# Mutating a nanobody against a Pelagibius YdcH family protein

Target, a YdcH family protein from Pelagibius: MPQGVSPRRKTYPGSGVASRFRALLLTHRSLEEKLETELKRPLPDTATLRRLKRRKLTIKDELEAIQRLLEAMRTAGEGRQVVHAI

Starting nanobody, numbered sequentially along its chain: QVQLQESGGGLVQAGGSLRLSCVASGRFFSGDIMVWFRQAPGKERKFVAAIVYEYSVYAESVKGRFTISRDNAKNTVHLQMNSLKPEDTAVYYCHSRGTGSRPQYWGKGTQVTVSS

Here is the predicted structure of the unmutated complex.
């Protein structure tokens, strides 16, 4: 892994799951925009499209995992950090 | 198919710390949700904390005092419990939910007793 990359300050209790969920939504939308842009090129690059689609799927899996995490907390009658999923 | 085994419980004075471990055997872990629950005598089982990937959530009563973490290489989830209070006394259970939320697995529990 890259040495010399300044890691963002990580807060490990109470890491703001709602904030992370929103960041993943933005990444997902950024990937959709990149896919749309590539598809509009005269000769879209198939390797680029495959990479973008794989990354988009990975983000979707993480979004679904966070939703299940919050469902587990809610079902137990605890927690109020509802992440709005539309 | 998955077996969960908790360890690290015991007797500790109020203000002290304990670190619980839950080792999962069998095939799963990455996208599985790992949860800690606790059950005090005569009470219903209550949520404590959960983790999936790098995301974690906590019950309000433990936020800031407890930290859940995972070690994917060892299929282990930890619960670091600091600033323990007598009301934290309970049997702590490790619980897992796989992709598609079945099957679910429970450990046998580990006793935590916090004396005043």
């Amino acid at each position: 892994m890259p040495q010399g990359v300044s890691p963002r300050r990580k807060t490990y209790p109470g890491s703001g799951v709602a904030s992370r969920f929103r960041a993943l939504l933005l990444t997902h939308r950024s990937l959709e925009e990149k896919l749309e842009t590539e598809l509009k090129r005269p000769l879209p690059d198939t390797a680029t499209l495959r990479r973008l689609k794989r990354r988009k799927l990975t983000i979707k899996d993480e979004l679904e995992a966070i939703q299940r995490l919050l469902e587990a907390m809610r079902t137990a009658g605890e927690g109020r950090q509802v992440v709005h999923a539309i | 198919q998955v077996q969960l085994q908790e360890s690290g419980g015991g007797l500790v004075q109020a203000g002290g710390s304990l670190r619980l471990s839950c080792v999962a055997s069998g095939r799963f872990f990455s996208g599985d949700i790992m949860v800690w629950f606790r059950q005090a005598p005569g009470k219903e089982r209550k949520f404590v904390a959960a983790i999936v990937y790098e995301y974690s959530v906590y019950a309000e009563s433990v936020k800031g005092r407890f930290t859940i973490s995972r070690d994917n290489a060892k299929n282990t989830v930890h619960l670091q419990m600091n600033s323990l209070k007598p009301e934290d006394t309970a049997v702590y259970y490790c619980h897992s939910r796989g992709t598609g939320s079945r099957p679910q697995y429970w450990g046998k529990g580990t006793q935590v007793t916090v004396s005043s």

All structures and binding effects described here were predicted by computation, and none was measured.

## CDR1 and CDR2

Round 1 tested Y53R in CDR2, where the tyrosine lay against target E62 and A65. Predicted binding was essentially unchanged, and the starting design remained the running best. The arginine only grazed target D61, E62 and A65, and the nanobody shifted, breaking the salt bridge from its E54 to target R20. Attraction to the acidic residues may have offset these losses.

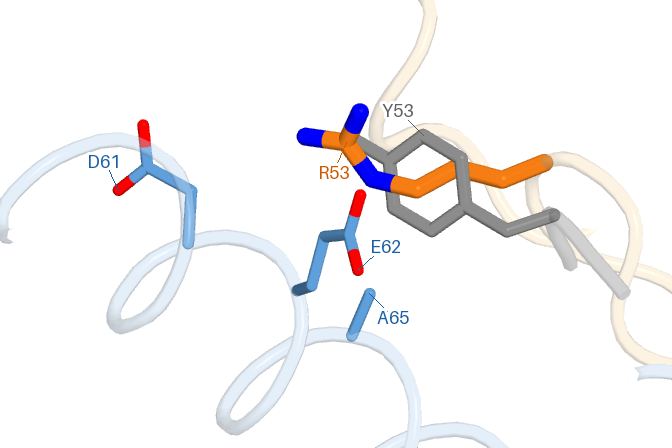
Y53R beside target D61, E62 and A65, with the old side chain gray, the new one orange and target residues blue. Here and below, any dashes link polar atoms that lie close in one sampled model; some don't hold up in repeat predictions, and the text doesn't count them.

Round 2 introduced I33F+Y55K. In CDR1, I33 touched target R68 and L69, while Y55 met target R20 and I66 and hydrogen-bonded to E62. The pair scored far below the running best. The complex could not be modelled reliably, and neither mutation could be singled out as the cause.

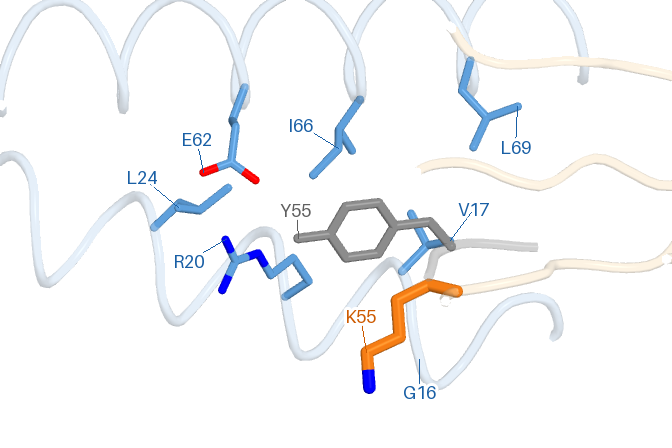
Y55K with target residues including R20, E62 and I66.

In round 3, G31W+Y53V replaced a glycine that brushed target R68 and the tyrosine over target E62 and A65. Predicted binding was much weaker. No dependable binding geometry emerged, so contacts could not explain the loss.

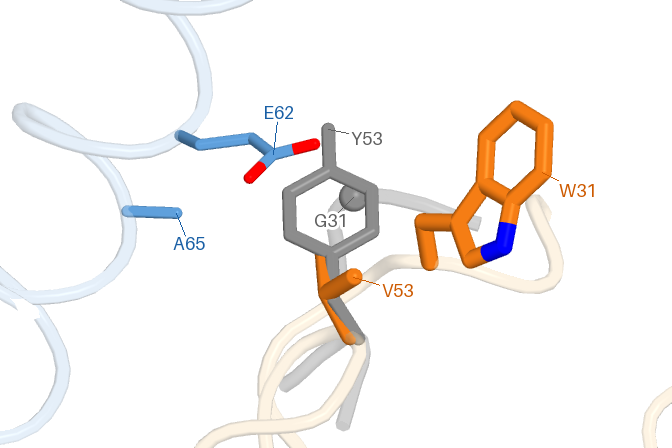
G31W+Y53V laid onto the earlier design's pose, near target E62 and A65.

Round 4 made I33V, trimming a carbon from the side chain against target R68 and L69. This was computed to be favorable and became the running best. Valine kept both contacts, and the repositioned nanobody brought its R97 against target A72, although its E54 lost the salt bridge to target R20. The smaller side chain probably let CDR3 settle against the target helix.

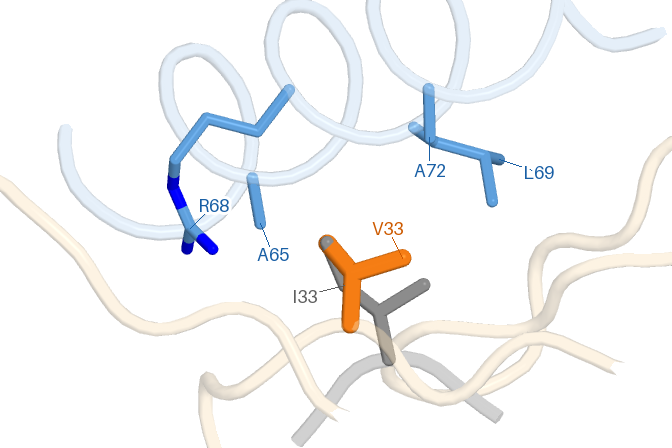
I33V among target A65, R68, L69 and A72.

## CDR3

Round 5 tested H95Y at a position with no consistent target contact. The mutation was predicted to be harmful. Tyrosine just reached target V82, while the nanobody moved and its R97 left target A72. The larger ring may have disturbed the fit gained in round 4.

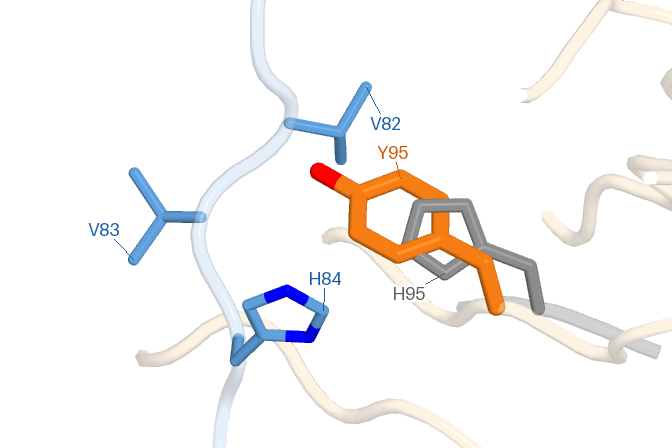
H95Y near target V82, V83 and H84.

In round 6, G98P replaced a glycine lightly touching target R68. It was predicted to be harmless but brought no gain and was not kept. Proline made no lasting contact, and binder T99 lost target R68 while binder V57 gained target V17, changes that perhaps cancelled.

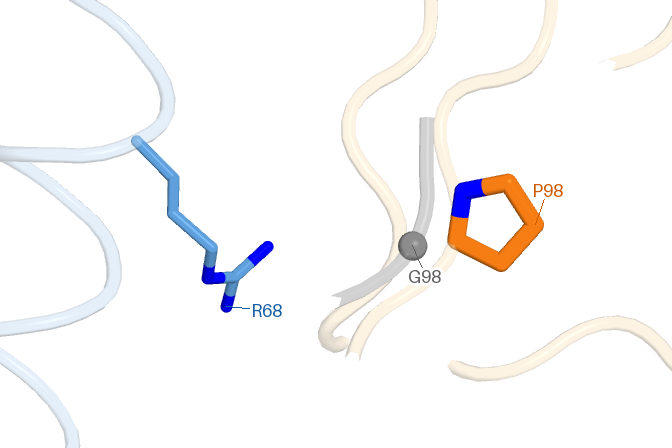
G98P beside target R68.

## CDR2 and the target's nonpolar patch

Round 7 introduced V52D where valine rested on target A65 and L69. The variant scored below the running best, and its placement on the target was uncertain. A likely reason was the cost of stripping water from a charged group to set it against nonpolar side chains.

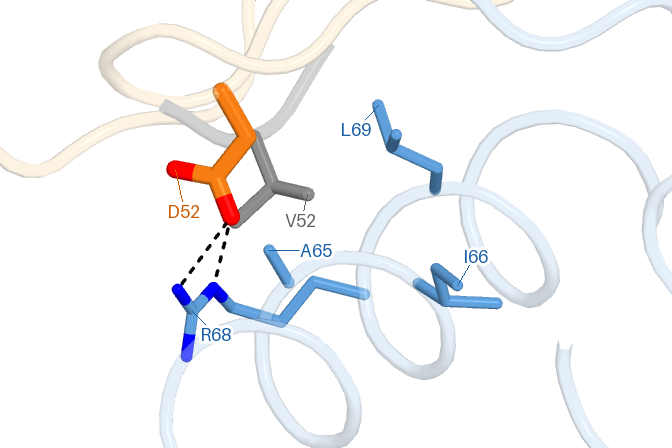
V52D with target A65, I66, R68 and L69.

Round 8 tested V57F at a valine touching target L69 and M73. Predicted binding was stronger, and V57F joined I33V in the running best. The ring reached target G16, V17, R20, I66 and L69. As the nanobody shifted, its V33, A50 and Y53 gained target A65, L69 and D61, respectively, while its V52 lost target L69 and its Y55 lost target I66. The broad aromatic side chain seemed to help by bridging two segments of the target.

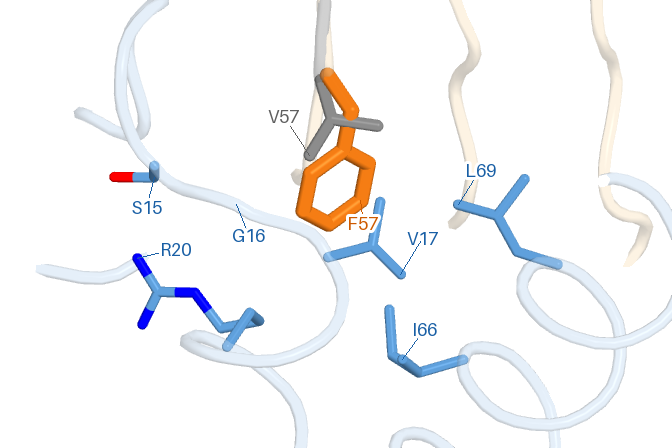
V57F, with the old binder laid onto the new pose, among target G16, V17, R20, I66 and L69.

In round 9, D32Y+F57L changed that bridging ring and an aspartate that skimmed target R68. Together they were computed to be strongly unfavorable. Y32 found no stable partner, while L57 met target G14, V17, L69, L70 and M73 but not G16, R20 or I66. Binder V33 and Y53 also lost their newly gained contacts. Removing the ring plausibly contributed, but its effect was not isolated.

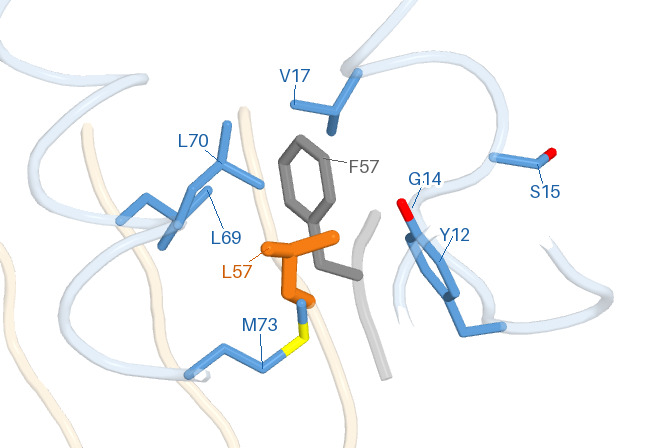
F57L with target residues including V17, L69, L70 and M73.

## Around target R68 and E62

Round 10 made G31I at a glycine whose backbone now hydrogen-bonded to target R68. It was predicted to weaken binding. Isoleucine held no steady contact, and binder V33 lost target L69, although binder Y55 gained target L24. Glycine's flexibility probably helped the loop present its backbone to the arginine.

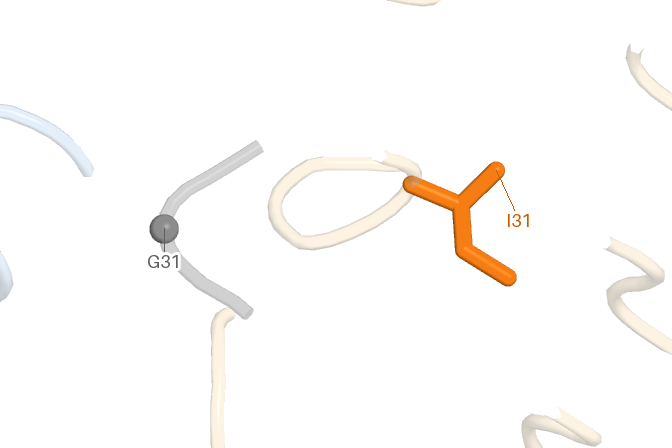
G31I, with the old binder laid onto the new pose and no target residue close enough to draw.

Round 11 tested Y55T, replacing a ring that lay against target R20 and E62 and hydrogen-bonded to the latter. The variant scored about level with the running best and was set aside. Threonine kept the hydrogen bond and touched target Y12, while binder V52 regained target L69. The ring thus appeared dispensable.

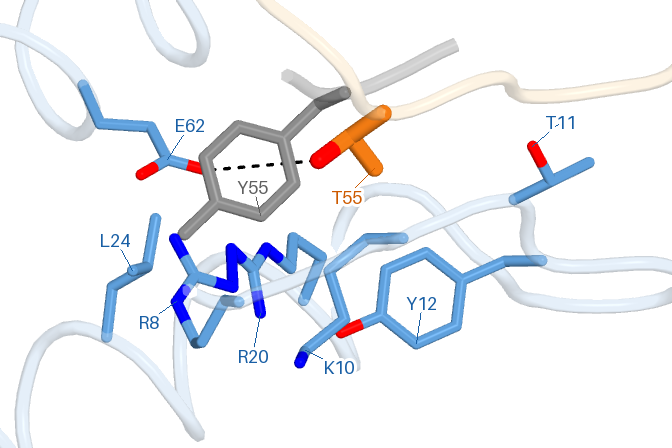
Y55T with target residues including Y12, R20 and E62.

Round 12 combined Y55F+R97L. Besides removing the hydroxyl of that same tyrosine, it replaced an arginine that touched target E71 and A72, with a salt bridge to E71 and a hydrogen bond to T75. Predicted binding hardly changed, and the pair was not kept. The polar bonds disappeared, but F55 still met target R20 and E62, and L97 lay against target R68, L69 and A72. New nonpolar contact may have compensated.

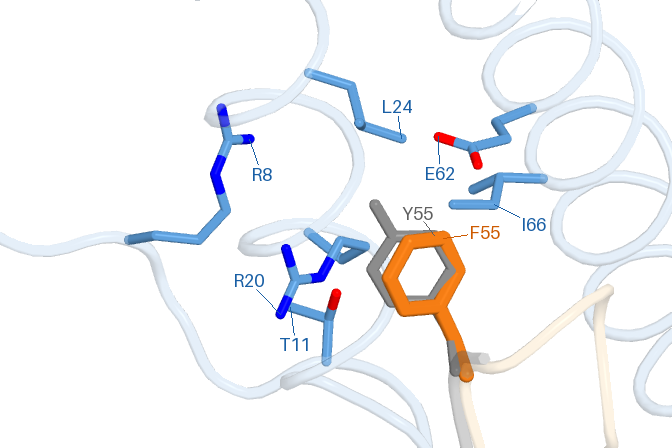
Y55F with target residues including R20, E62 and I66.

## The CDR2 aromatics and CDR3

In round 13, Y58V replaced a tyrosine in only faint contact with target P13. It was predicted to be very harmful, and no reliable complex was obtained. So slight a contact did not explain the loss, though the tyrosine may have supported the nanobody's own structure beside F57.

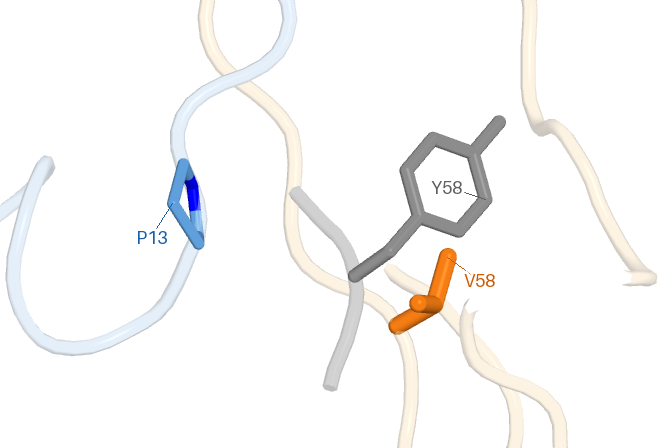
Y58V beside target P13.

Round 14 tested Y53L, with the tyrosine now spanning target D61, E62 and A65. The variant scored far below the running best. Leucine retained only target A65. Since arginine had been tolerated in the starting design, this acidic patch may favor a long side chain with a polar end over a purely nonpolar one.

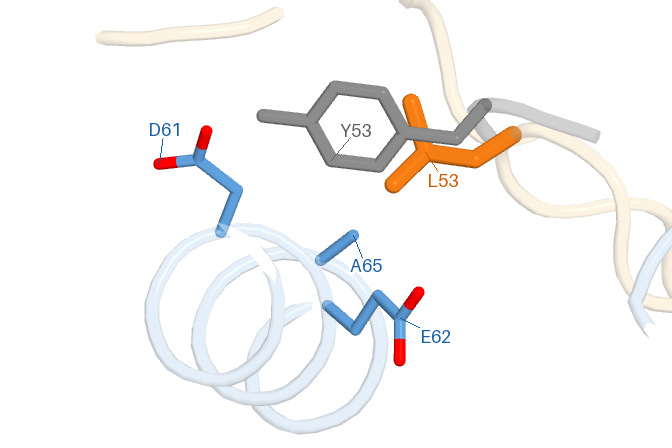
Y53L near target D61, E62 and A65.

Round 15 introduced S56T+T99Q, where S56 grazed target T11 and T99 leaned on target R68. The pair was predicted to strengthen binding and became the running best. T56 had no persistent contact, and Q99 stayed against target R68. In the adjusted complex, framework F47 of the binder reached target Y12, and binder R97 gained a backbone hydrogen bond to target R68. The benefit may therefore have been indirect, and neither mutation could be credited alone.

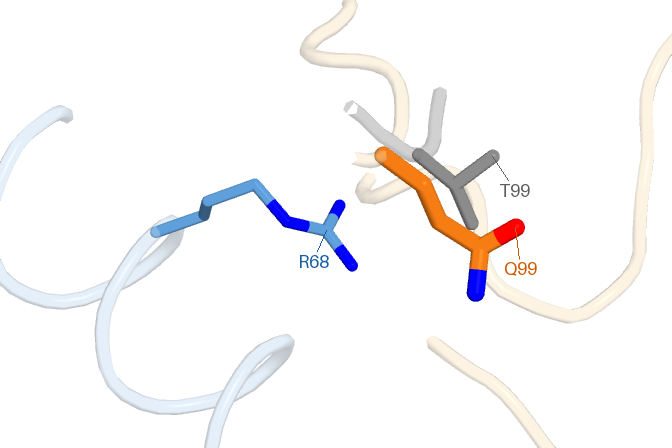
T99Q beside target R68.

In round 16, Y53R+F57G replaced the tyrosine over target D61, E62 and A65 and the ring spanning target G16, V17, R20, I66 and L69. Predicted binding was far weaker. R53 kept only target A65, G57 scarcely reached target L69 and M73, and binder V33, F37 and F47 also lost contacts. The missing phenylalanine was the likelier cause, although Y53R had been tested alone only in the starting design.

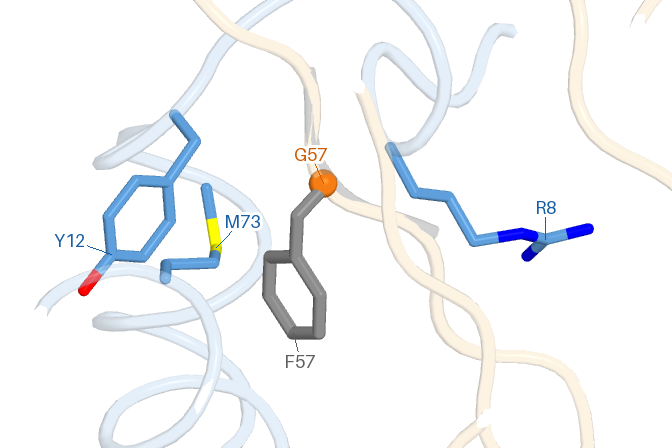
F57G, with the old binder laid onto the new pose, near target R8, Y12 and M73.

## The whole interface

The best design overall carried I33V+S56T+V57F+T99Q. It scored far above the starting nanobody, and its interface was predicted with confidence.

Final sequence: QVQLQESGGGLVQAGGSLRLSCVASGRFFSGDVMVWFRQAPGKERKFVAAIVYEYTFYAESVKGRFTISRDNAKNTVHLQMNSLKPEDTAVYYCHSRGQGSRPQYWGKGTQVTVSS

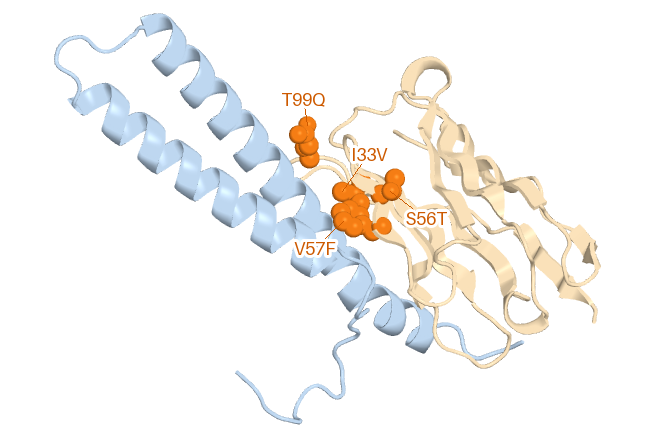
The final complex, with the target pale blue, the binder pale orange and side chains that differ from the start as orange spheres.

The predictions favored a binder that covered the target's helical surface from D61 to A76. Compact nonpolar residues at binder positions 33, 50 and 52 suited target A65 and L69, while framework F37 and F47 covered target M73. Phenylalanine at binder position 57 linked this surface to target V17 and R20.

Around that core, the models favored binder G31 for its backbone bond to target R68, binder Y53 against target D61 and E62, and an unchanged Y58. Binder residues 97 to 99 also held target R68, partly through backbone bonds. Position 55 was more permissive, accepting threonine, or phenylalanine together with leucine at 97.

The predictions argued against aspartate at binder position 52, leucine at 53, valine at 58, bulk at 31 and tyrosine at 95. Removing the ring at 57 and combining I33F with Y55K also looked unfavorable, although that evidence came only from paired mutations.